Interviewer: The target is a LysR family transcriptional regulator from Clostridium, possibly just one domain of it: MNLNQLYYFKTVAKLEHYGKASEVLNISQPSLSYAISSLEDELGTYLFEKQGRNIVITKYGKVFLKYVEDSLEQLELGKKR

The starting nanobody, numbered sequentially along its chain, is: QVQLVESGGGVVQAGGSLRLSCAASGSIDSIRLVAWYRQAPGNVRRLVAAIELRIDDTNYEDSVRGRFTISRDNAENTVSLQMNSLKPEDTAIYYCNVLFRGRSGRKYTFSWGQGTQVTVSS

Backbone model:
Amino acid sequence: MNLNQLYYFKTVAKLEHYGKASEVLNISQPSLSYAISSLEDELGTYLFEKQGRNIVITKYGKVFLKYVEDSLEQLELGKKR
Amino acid sequence: QVQLVESGGGVVQAGGSLRLSCAASGSIDSIRLVAWYRQAPGNVRRLVAAIELRIDDTNYEDSVRGRFTISRDNAENTVSLQMNSLKPEDTAIYYCNVLFRGRSGRKYTFSWGQGTQVTVSS
Repeated sequence: MNLNQLYYFKTVAKLEHYGKASEVLNISQPSLSYAISSLEDELGTYLFEKQGRNIVITKYGKVFLKYVEDSLEQLELGKKR
Repeated sequence: QVQLVESGGGVVQAGGSLRLSCAASGSIDSIRLVAWYRQAPGNVRRLVAAIELRIDDTNYEDSVRGRFTISRDNAENTVSLQMNSLKPEDTAIYYCNVLFRGRSGRKYTFSWGQGTQVTVSS
């Protein structure tokens, strides 16, 4: 698990679209898909699922996102010191 | 091991259509993404379209949006790129790129097809 995977996950969770997220992150969609797939493998579960024609964050994904957001916020606070 | 078989390239007049196919076979546990890239003469290989297979999330380069459609064919384990309203600017070698995990593999990896030529004449 690395910081890029966490930032990428947070961005996909916000935009609920891999293509739009890859554009905002200025990376290729295959690179984004690789990062999210690797993160899901490490966690042993999916972070996103299909909802009709759209994607949505999973129940586990919502829980994990809160921890990711708190952790990234703590790192940002540490950088200001 | 995975084998990628690309097909459907050829020569077509402007305004015509082609359908490219990328078929993956071999010892595959899961496929997460299929992407089509193209490379015009003297240019770098660029993303054209991508599909996240588990969730059917698709994305397209702006210049092909509304003309090209990437889709999964579950019956054939094939991802297709339907290319309509073709323009001379679409002339390129088209490559399939697959993000997969093999049955004995622990990590996702990429595989590339050999490419198929698309030539659009005016």

All structures and binding outcomes here are computational predictions, and none has been measured.

What happens when the binder's CDR3 takes the mutation Tyr108 to Phe?

Designer: The tyrosine lies against the target's helical residues Tyr34, Ser37 and Asp41. Removing its hydroxyl is expected to enhance affinity, so this mutant becomes the working design. Phenylalanine keeps the same partners. The ring probably does the useful work, while the hydroxyl may cost something to pull out of water without earning a hydrogen bond to the target.

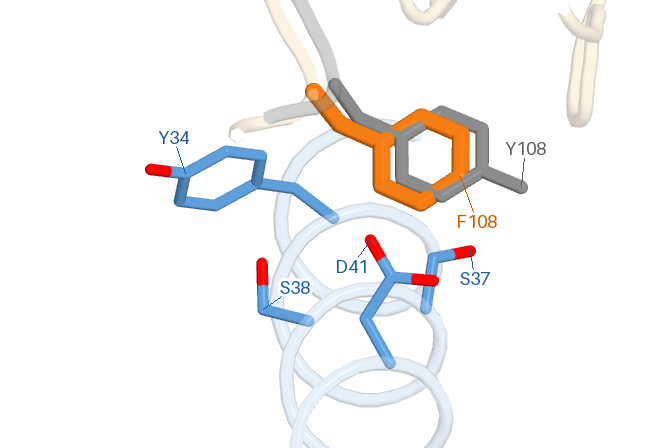
Tyr108 to Phe beside target Tyr34, Ser37, Ser38 and Asp41, with the old side chain in gray, the new one in orange and target residues in blue. Dashes in these pictures mark polar contacts in a single prediction; the text follows the consensus of the predictions, so the two can differ.

Interviewer: And Phe108 to Gly, which removes the ring covering those residues?

Designer: That mutant is less likely to bind, by the model, and Phe108 stays. Glycine only grazes the target's Tyr34 and Asp41, and the binder's Arg101 trades its salt bridge with Asp41 for a hydrogen bond to target Tyr46. The ring seems to supply packing and perhaps steadies its neighbor.

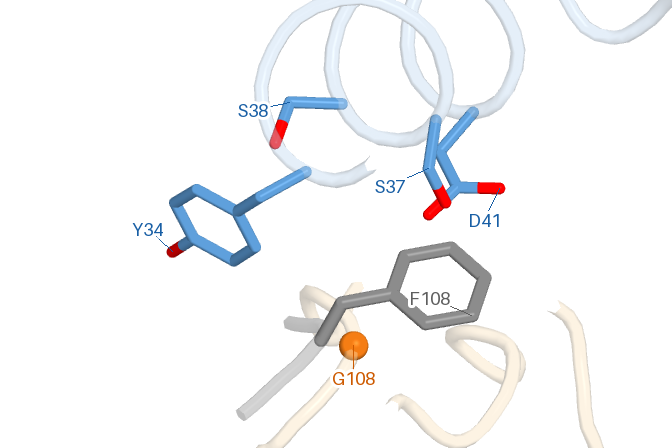
Phe108 to Gly, with target Tyr34, Ser37, Ser38 and Asp41.

Interviewer: In CDR2, what about Ile55 to Val?

Designer: The binder's isoleucine touches target Tyr18 and the strand residues Glu49, Lys50 and the target's own Ile55. Valine is expected to enhance affinity and joins Phe108 in the working design. It keeps contact with Glu49 and Ile55, while binder Asp57 now rests against target His17 and Tyr18. Being one carbon smaller may let the loop settle more closely.

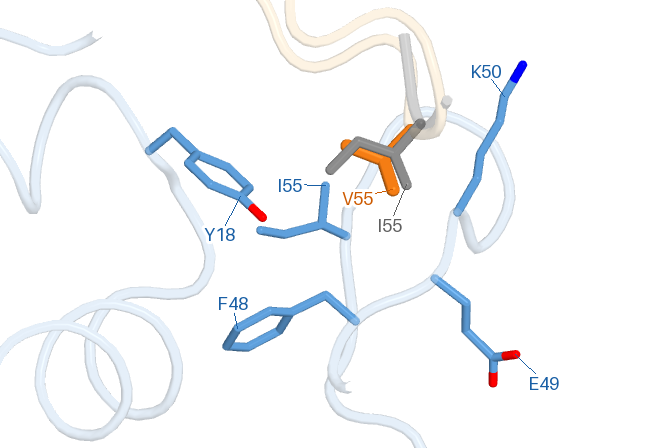
Ile55 to Val, near target Tyr18, Phe48, Glu49, Lys50 and Ile55.

Interviewer: The binder's Phe110, in CDR3, sits against target Pro30 and Tyr34. How does Phe110 to Arg fare?

Designer: It is expected to reduce affinity sharply, and is dropped. Arginine merely brushes the target's Pro30, Ser31 and Tyr34. Proline and tyrosine rings offer good surfaces for an aromatic partner, so a flexible, charged chain probably gives up that fit and finds no acid to pair with.

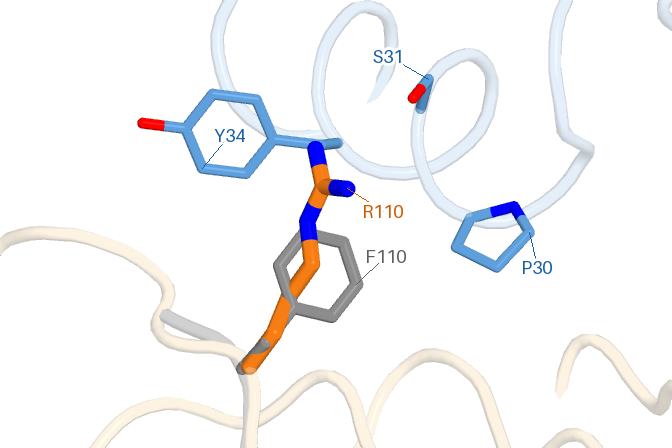
Phe110 to Arg, with target Pro30, Ser31 and Tyr34.

Interviewer: What does Asn59 to Gln do in CDR2?

Designer: The binder's asparagine contacts target Gly19 and hydrogen-bonds to Gln29. With glutamine, the design is much less likely to bind, by the model, so asparagine stays. The longer amide bonds to the target's Ser22 and Gln29, but binder Glu52 loses its bond to Gln29, and binder Arg54 its salt bridge to target Glu40. The extra length apparently disturbs the surrounding network.

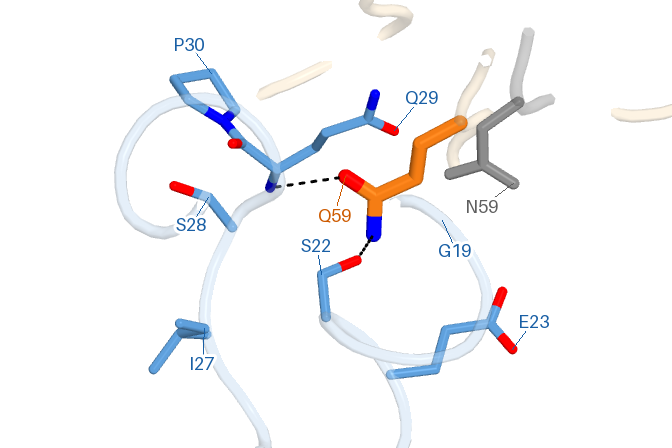
Asn59 to Gln, with target residues including Gly19, Ser22 and Gln29.

Interviewer: The binder's Glu52, also in CDR2, leans on target Tyr18 and hydrogen-bonds to Gln29 and Ser33. What about Glu52 to Asp?

Designer: The expected result is a large reduction in affinity, and glutamate is kept. Aspartate holds only the Ser33 bond, and binder Arg32 loses its bond to target Ser37. The charge is the same, which suggests that reach matters: the shorter chain seems unable to span Gln29 and Ser33.

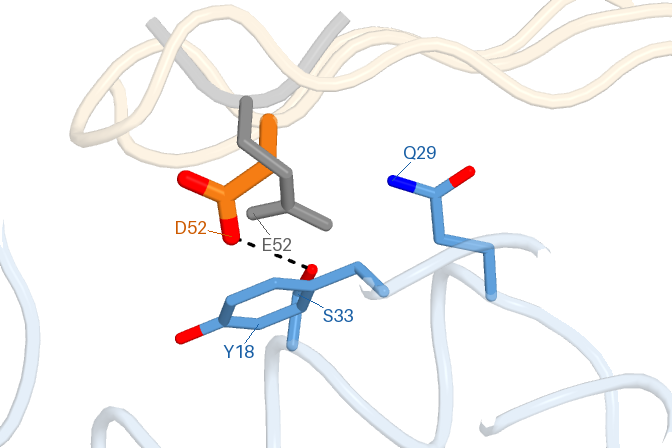
Glu52 to Asp, with target Tyr18, Gln29 and Ser33.

Interviewer: In CDR1, what comes of Arg32 to Glu?

Designer: The binder's arginine packs and hydrogen-bonds with target Ser37 and forms a salt bridge with Glu40. Reversing the charge makes binding far less likely, by the model, so the mutation is discarded. No reliable bound arrangement emerges, leaving no new contacts to read. Plausibly, losing the arginine's bonds is compounded by repulsion from the target's Glu40 and Asp41.

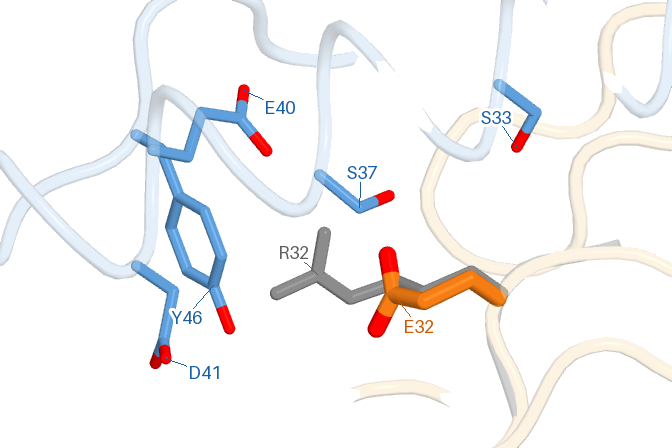
Arg32 to Glu, with target Ser33, Ser37, Glu40, Asp41 and Tyr46.

Interviewer: And Arg54 to Trp, in CDR2?

Designer: This binder arginine pairs with target Glu40, lies on Tyr46 and hydrogen-bonds to the backbone of Phe48. Tryptophan is expected to reduce affinity and isn't retained. Its ring touches the target's Tyr18, Phe48, Glu49, Lys50 and Ile55, but the arginine's polar links are gone, and binder Val55 and Asp56 lose some packing. The broader contact apparently doesn't repay what it displaces.

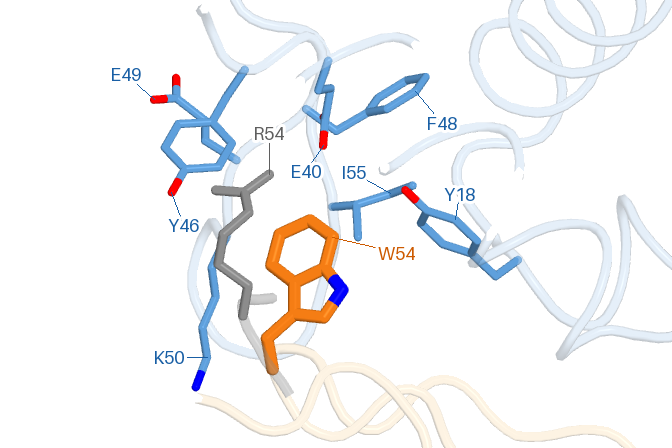
Arg54 to Trp, with target residues including Tyr18, Glu40, Tyr46 and Phe48.

Interviewer: The binder's Leu99, in CDR3, nestles against target Ser33 and Tyr34. What is the prediction for Leu99 to Arg?

Designer: Binding becomes much less likely, by the model, and leucine stays. The mutant has no dependable placement on the target, so the reason is a guess: a long, charged side chain may be hard to accommodate where a compact hydrophobic one meets the helix.

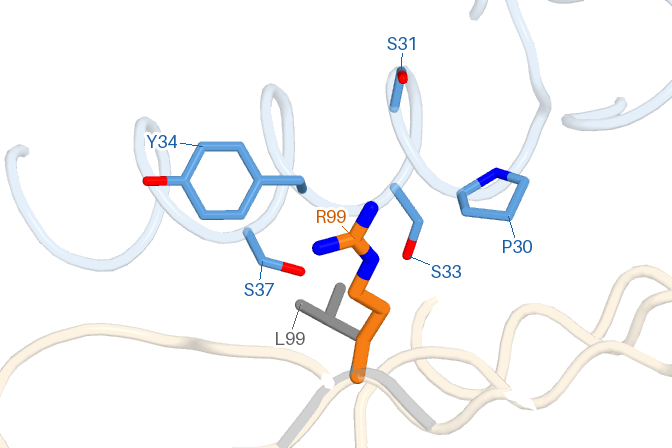
Leu99 to Arg, laid onto the earlier design's pose, with target Pro30, Ser31, Ser33, Tyr34 and Ser37.

Interviewer: How about Leu99 to Ser, putting something small against that same pair?

Designer: Serine is expected to reduce affinity greatly, and is set aside. It makes no consistent contact with the target, and binder Phe108 loses touch with target Asp41. Leucine probably fills a space that serine leaves empty, and may help support the neighboring ring.

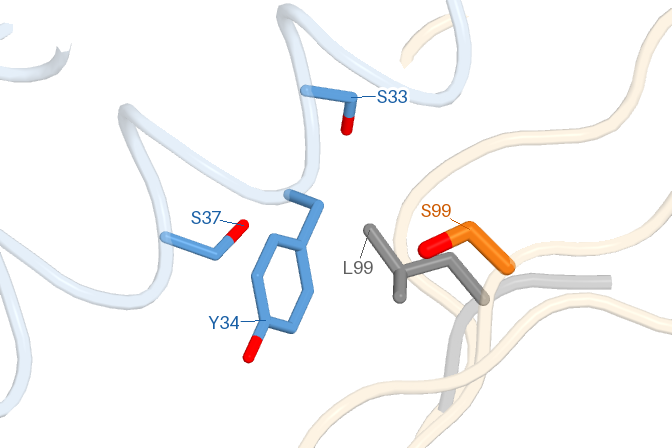
Leu99 to Ser, with target Ser33, Tyr34 and Ser37.

Interviewer: And Leu99 to Tyr, offering the target's Ser33 and Tyr34 a ring?

Designer: By the model, that mutant is far less likely to bind, so the working design is unchanged. The prediction settles on no convincing complex. Taken together, the replacements suggest a site that needs leucine's size and shape as well as its nonpolar surface.

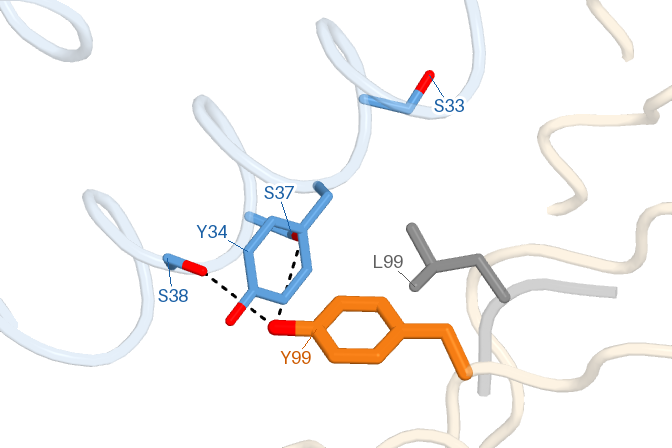
Leu99 to Tyr, with target Ser33, Tyr34, Ser37 and Ser38.

Interviewer: What about Arg54 to Phe, at the binder position that reaches target Glu40, Tyr46 and Phe48?

Designer: A steep reduction in affinity is expected, and arginine remains. Phenylalanine keeps only the Tyr46 contact. The binder's Arg32 and Glu52 also lose their bonds to target Ser37 and Gln29, respectively. Neither aromatic replacement reproduces arginine's polar links, and tryptophan's wider packing may explain why it suffers less.

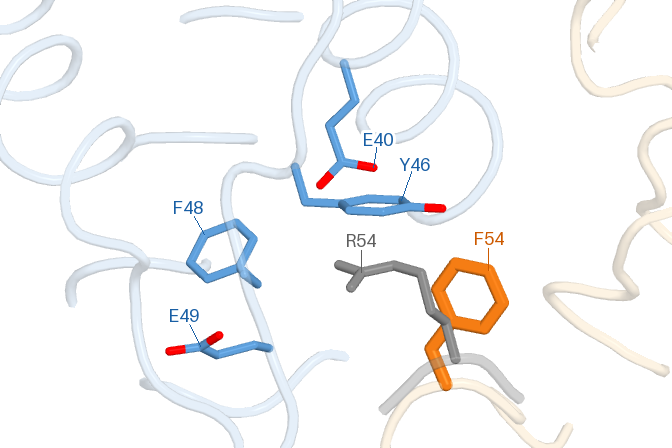
Arg54 to Phe, with target Glu40, Tyr46, Phe48 and Glu49.

Interviewer: How does Asn59 to Tyr turn out, replacing the binder amide beside target Gly19 and Gln29?

Designer: It is less likely to bind, by the model, and isn't carried forward. Tyrosine rests on the target's Glu23 and Gln29, and binder Arg65 gains a salt bridge to Glu23. However, positions 59 and 52 of the binder both stop hydrogen-bonding to Gln29. As with glutamine, a larger residue seems to unsettle that network, though the contacts don't show why tyrosine costs less.

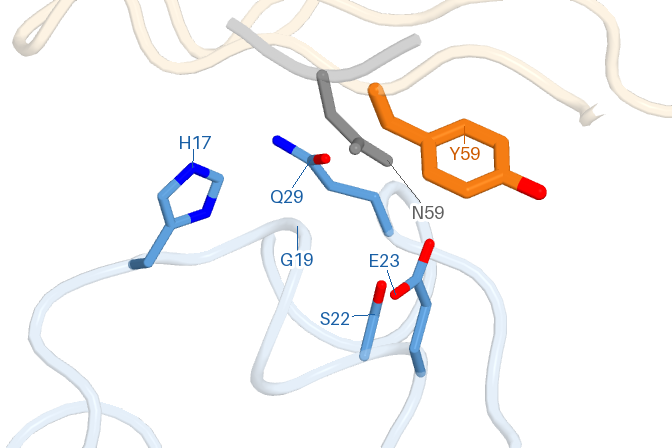
Asn59 to Tyr, with target His17, Gly19, Ser22, Glu23 and Gln29.

Interviewer: What does Glu52 to Asn do to the binder's hold on target Tyr18, Gln29 and Ser33?

Designer: It is expected to reduce affinity substantially, so Glu52 stays. Like aspartate, asparagine keeps just the Ser33 bond, and here binder Asn59 also lets go of Gln29. Both shorter residues miss the same partners, charged or neutral, which again points to length.

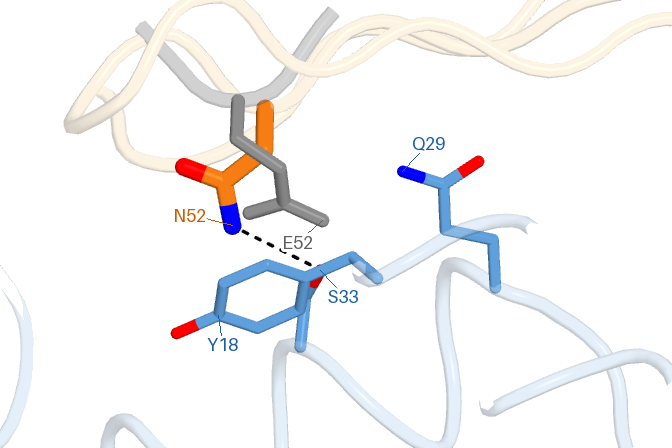
Glu52 to Asn, with target Tyr18, Gln29 and Ser33.

Interviewer: The binder's Val55 touches target Glu49 and Ile55. What about Val55 to Thr?

Designer: That makes binding much less likely, by the model, and valine is kept. Threonine retains both contacts and adds target Lys50, so its own contacts don't explain the drop. A hydroxyl may be poorly suited to lying against the target's isoleucine. Elsewhere, binder Asp62 comes close to target Glu23, a potentially repulsive pairing.

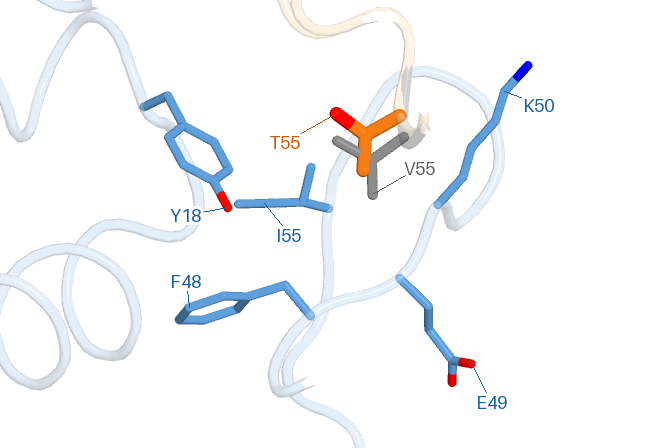
Val55 to Thr, with target Tyr18, Phe48, Glu49, Lys50 and Ile55.

Interviewer: And Asp57 to Glu, in CDR2?

Designer: The binder's aspartate touches target His17, Tyr18 and Ile55 and hydrogen-bonds to the Tyr18 backbone. Glutamate is expected to enhance affinity and enters the working design alongside Val55 and Phe108. It keeps that bond and adds bonds to His17 and the Gly19 backbone, probably thanks to its longer reach. Binder Val55 now touches Tyr18 too. The gain comes even though binder Arg54 loses its salt bridge to target Glu40, so that pairing appears dispensable here.

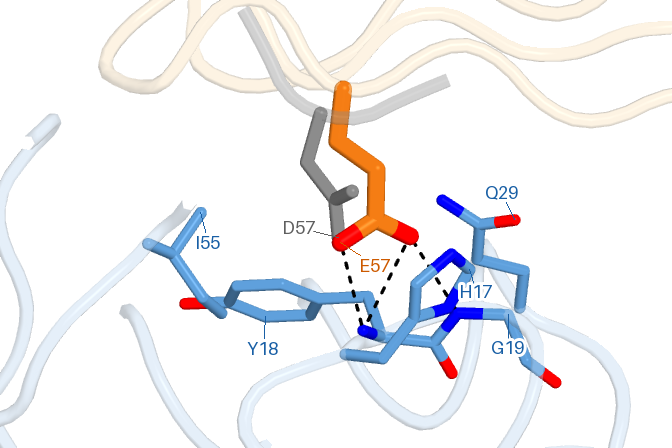
Asp57 to Glu, with target His17, Tyr18, Gly19, Gln29 and Ile55.

Interviewer: What about Arg32 to Tyr, where the binder bonds to target Ser37 and Glu40?

Designer: The model makes this mutant far less likely to bind, and Arg32 stays. Tyrosine scarcely reaches Ser37. Binder Arg54 regains its bridge to Glu40, but that doesn't compensate. Since a neutral replacement also fares badly, arginine's own charge and hydrogen bonding probably matter, beyond simply avoiding repulsion.

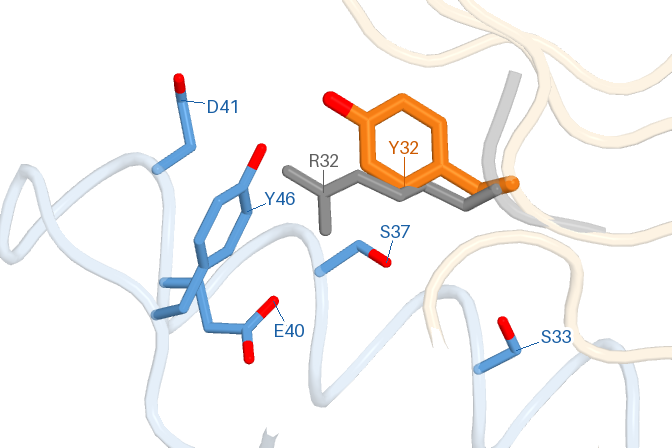
Arg32 to Tyr, with target Ser33, Ser37, Glu40, Asp41 and Tyr46.

Interviewer: The binder's Val55 now lies against target Tyr18, Glu49 and Ile55. How does Val55 to Met fare?

Designer: It is expected to reduce affinity by a wide margin, so valine remains. Methionine keeps those partners and adds target Phe48, but binder Glu52 loses its bond to target Gln29, and the binder's framework Tyr37 parts from target Pro30. The longer chain may push the interface out of alignment, consistent with valine doing better than isoleucine.

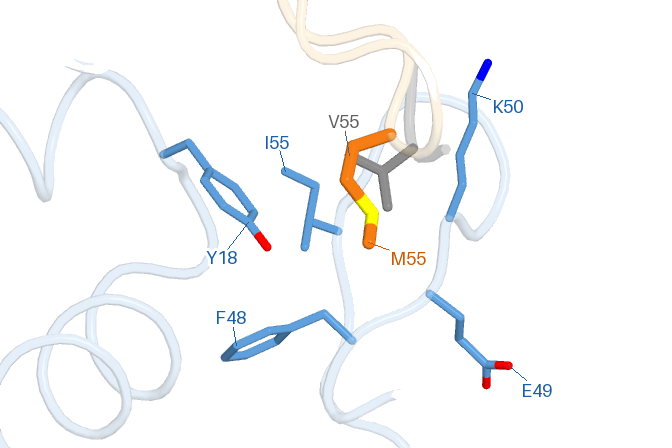
Val55 to Met, with target Tyr18, Phe48, Glu49, Lys50 and Ile55.

Interviewer: Which design comes out best overall?

Designer: The one combining Ile55 to Val, Asp57 to Glu and Tyr108 to Phe. By the model, it is far more likely to bind than the starting nanobody, and its interface is predicted with confidence. Its sequence is: QVQLVESGGGVVQAGGSLRLSCAASGSIDSIRLVAWYRQAPGNVRRLVAAIELRVDETNYEDSVRGRFTISRDNAENTVSLQMNSLKPEDTAIYYCNVLFRGRSGRKFTFSWGQGTQVTVSS

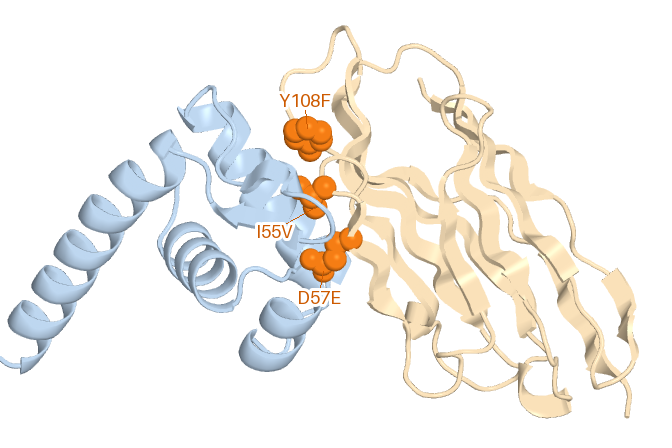
The whole final complex, with the target in pale blue, the binder in pale orange and side chains that differ from the start as orange spheres.

Interviewer: So what does this target want from a binder?

Designer: Along the target helix bearing Pro30, Ser33 and Tyr34, the predictions favor fitted hydrophobic packing from the binder's Leu99, Phe108 and Phe110. Near target Ser37 and Glu40 they favor arginine at binder position 32, and another at 54 to meet Tyr46 and the Phe48 backbone.

In the rest of CDR2, length appears decisive. The predictions favor Glu52 spanning target Gln29 and Ser33, Glu57 reaching target His17 and the backbone beyond it, a short Asn59 beside Gln29, and a small, nonpolar Val55 against the target's strands. The binder's Leu33, Tyr37, Asp56 and Arg101 also make contact, but their importance is untested.

The predictions argue against replacing either of the arginines at 32 and 54 with a ring, putting an acid at 32, shortening 52 or enlarging 59. They also disfavor a polar or long residue at 55, any large change in size or polarity at 99, and losing the rings at 108 and 110. Extra contacts at one position often fail to help when its neighbors lose their hydrogen bonds.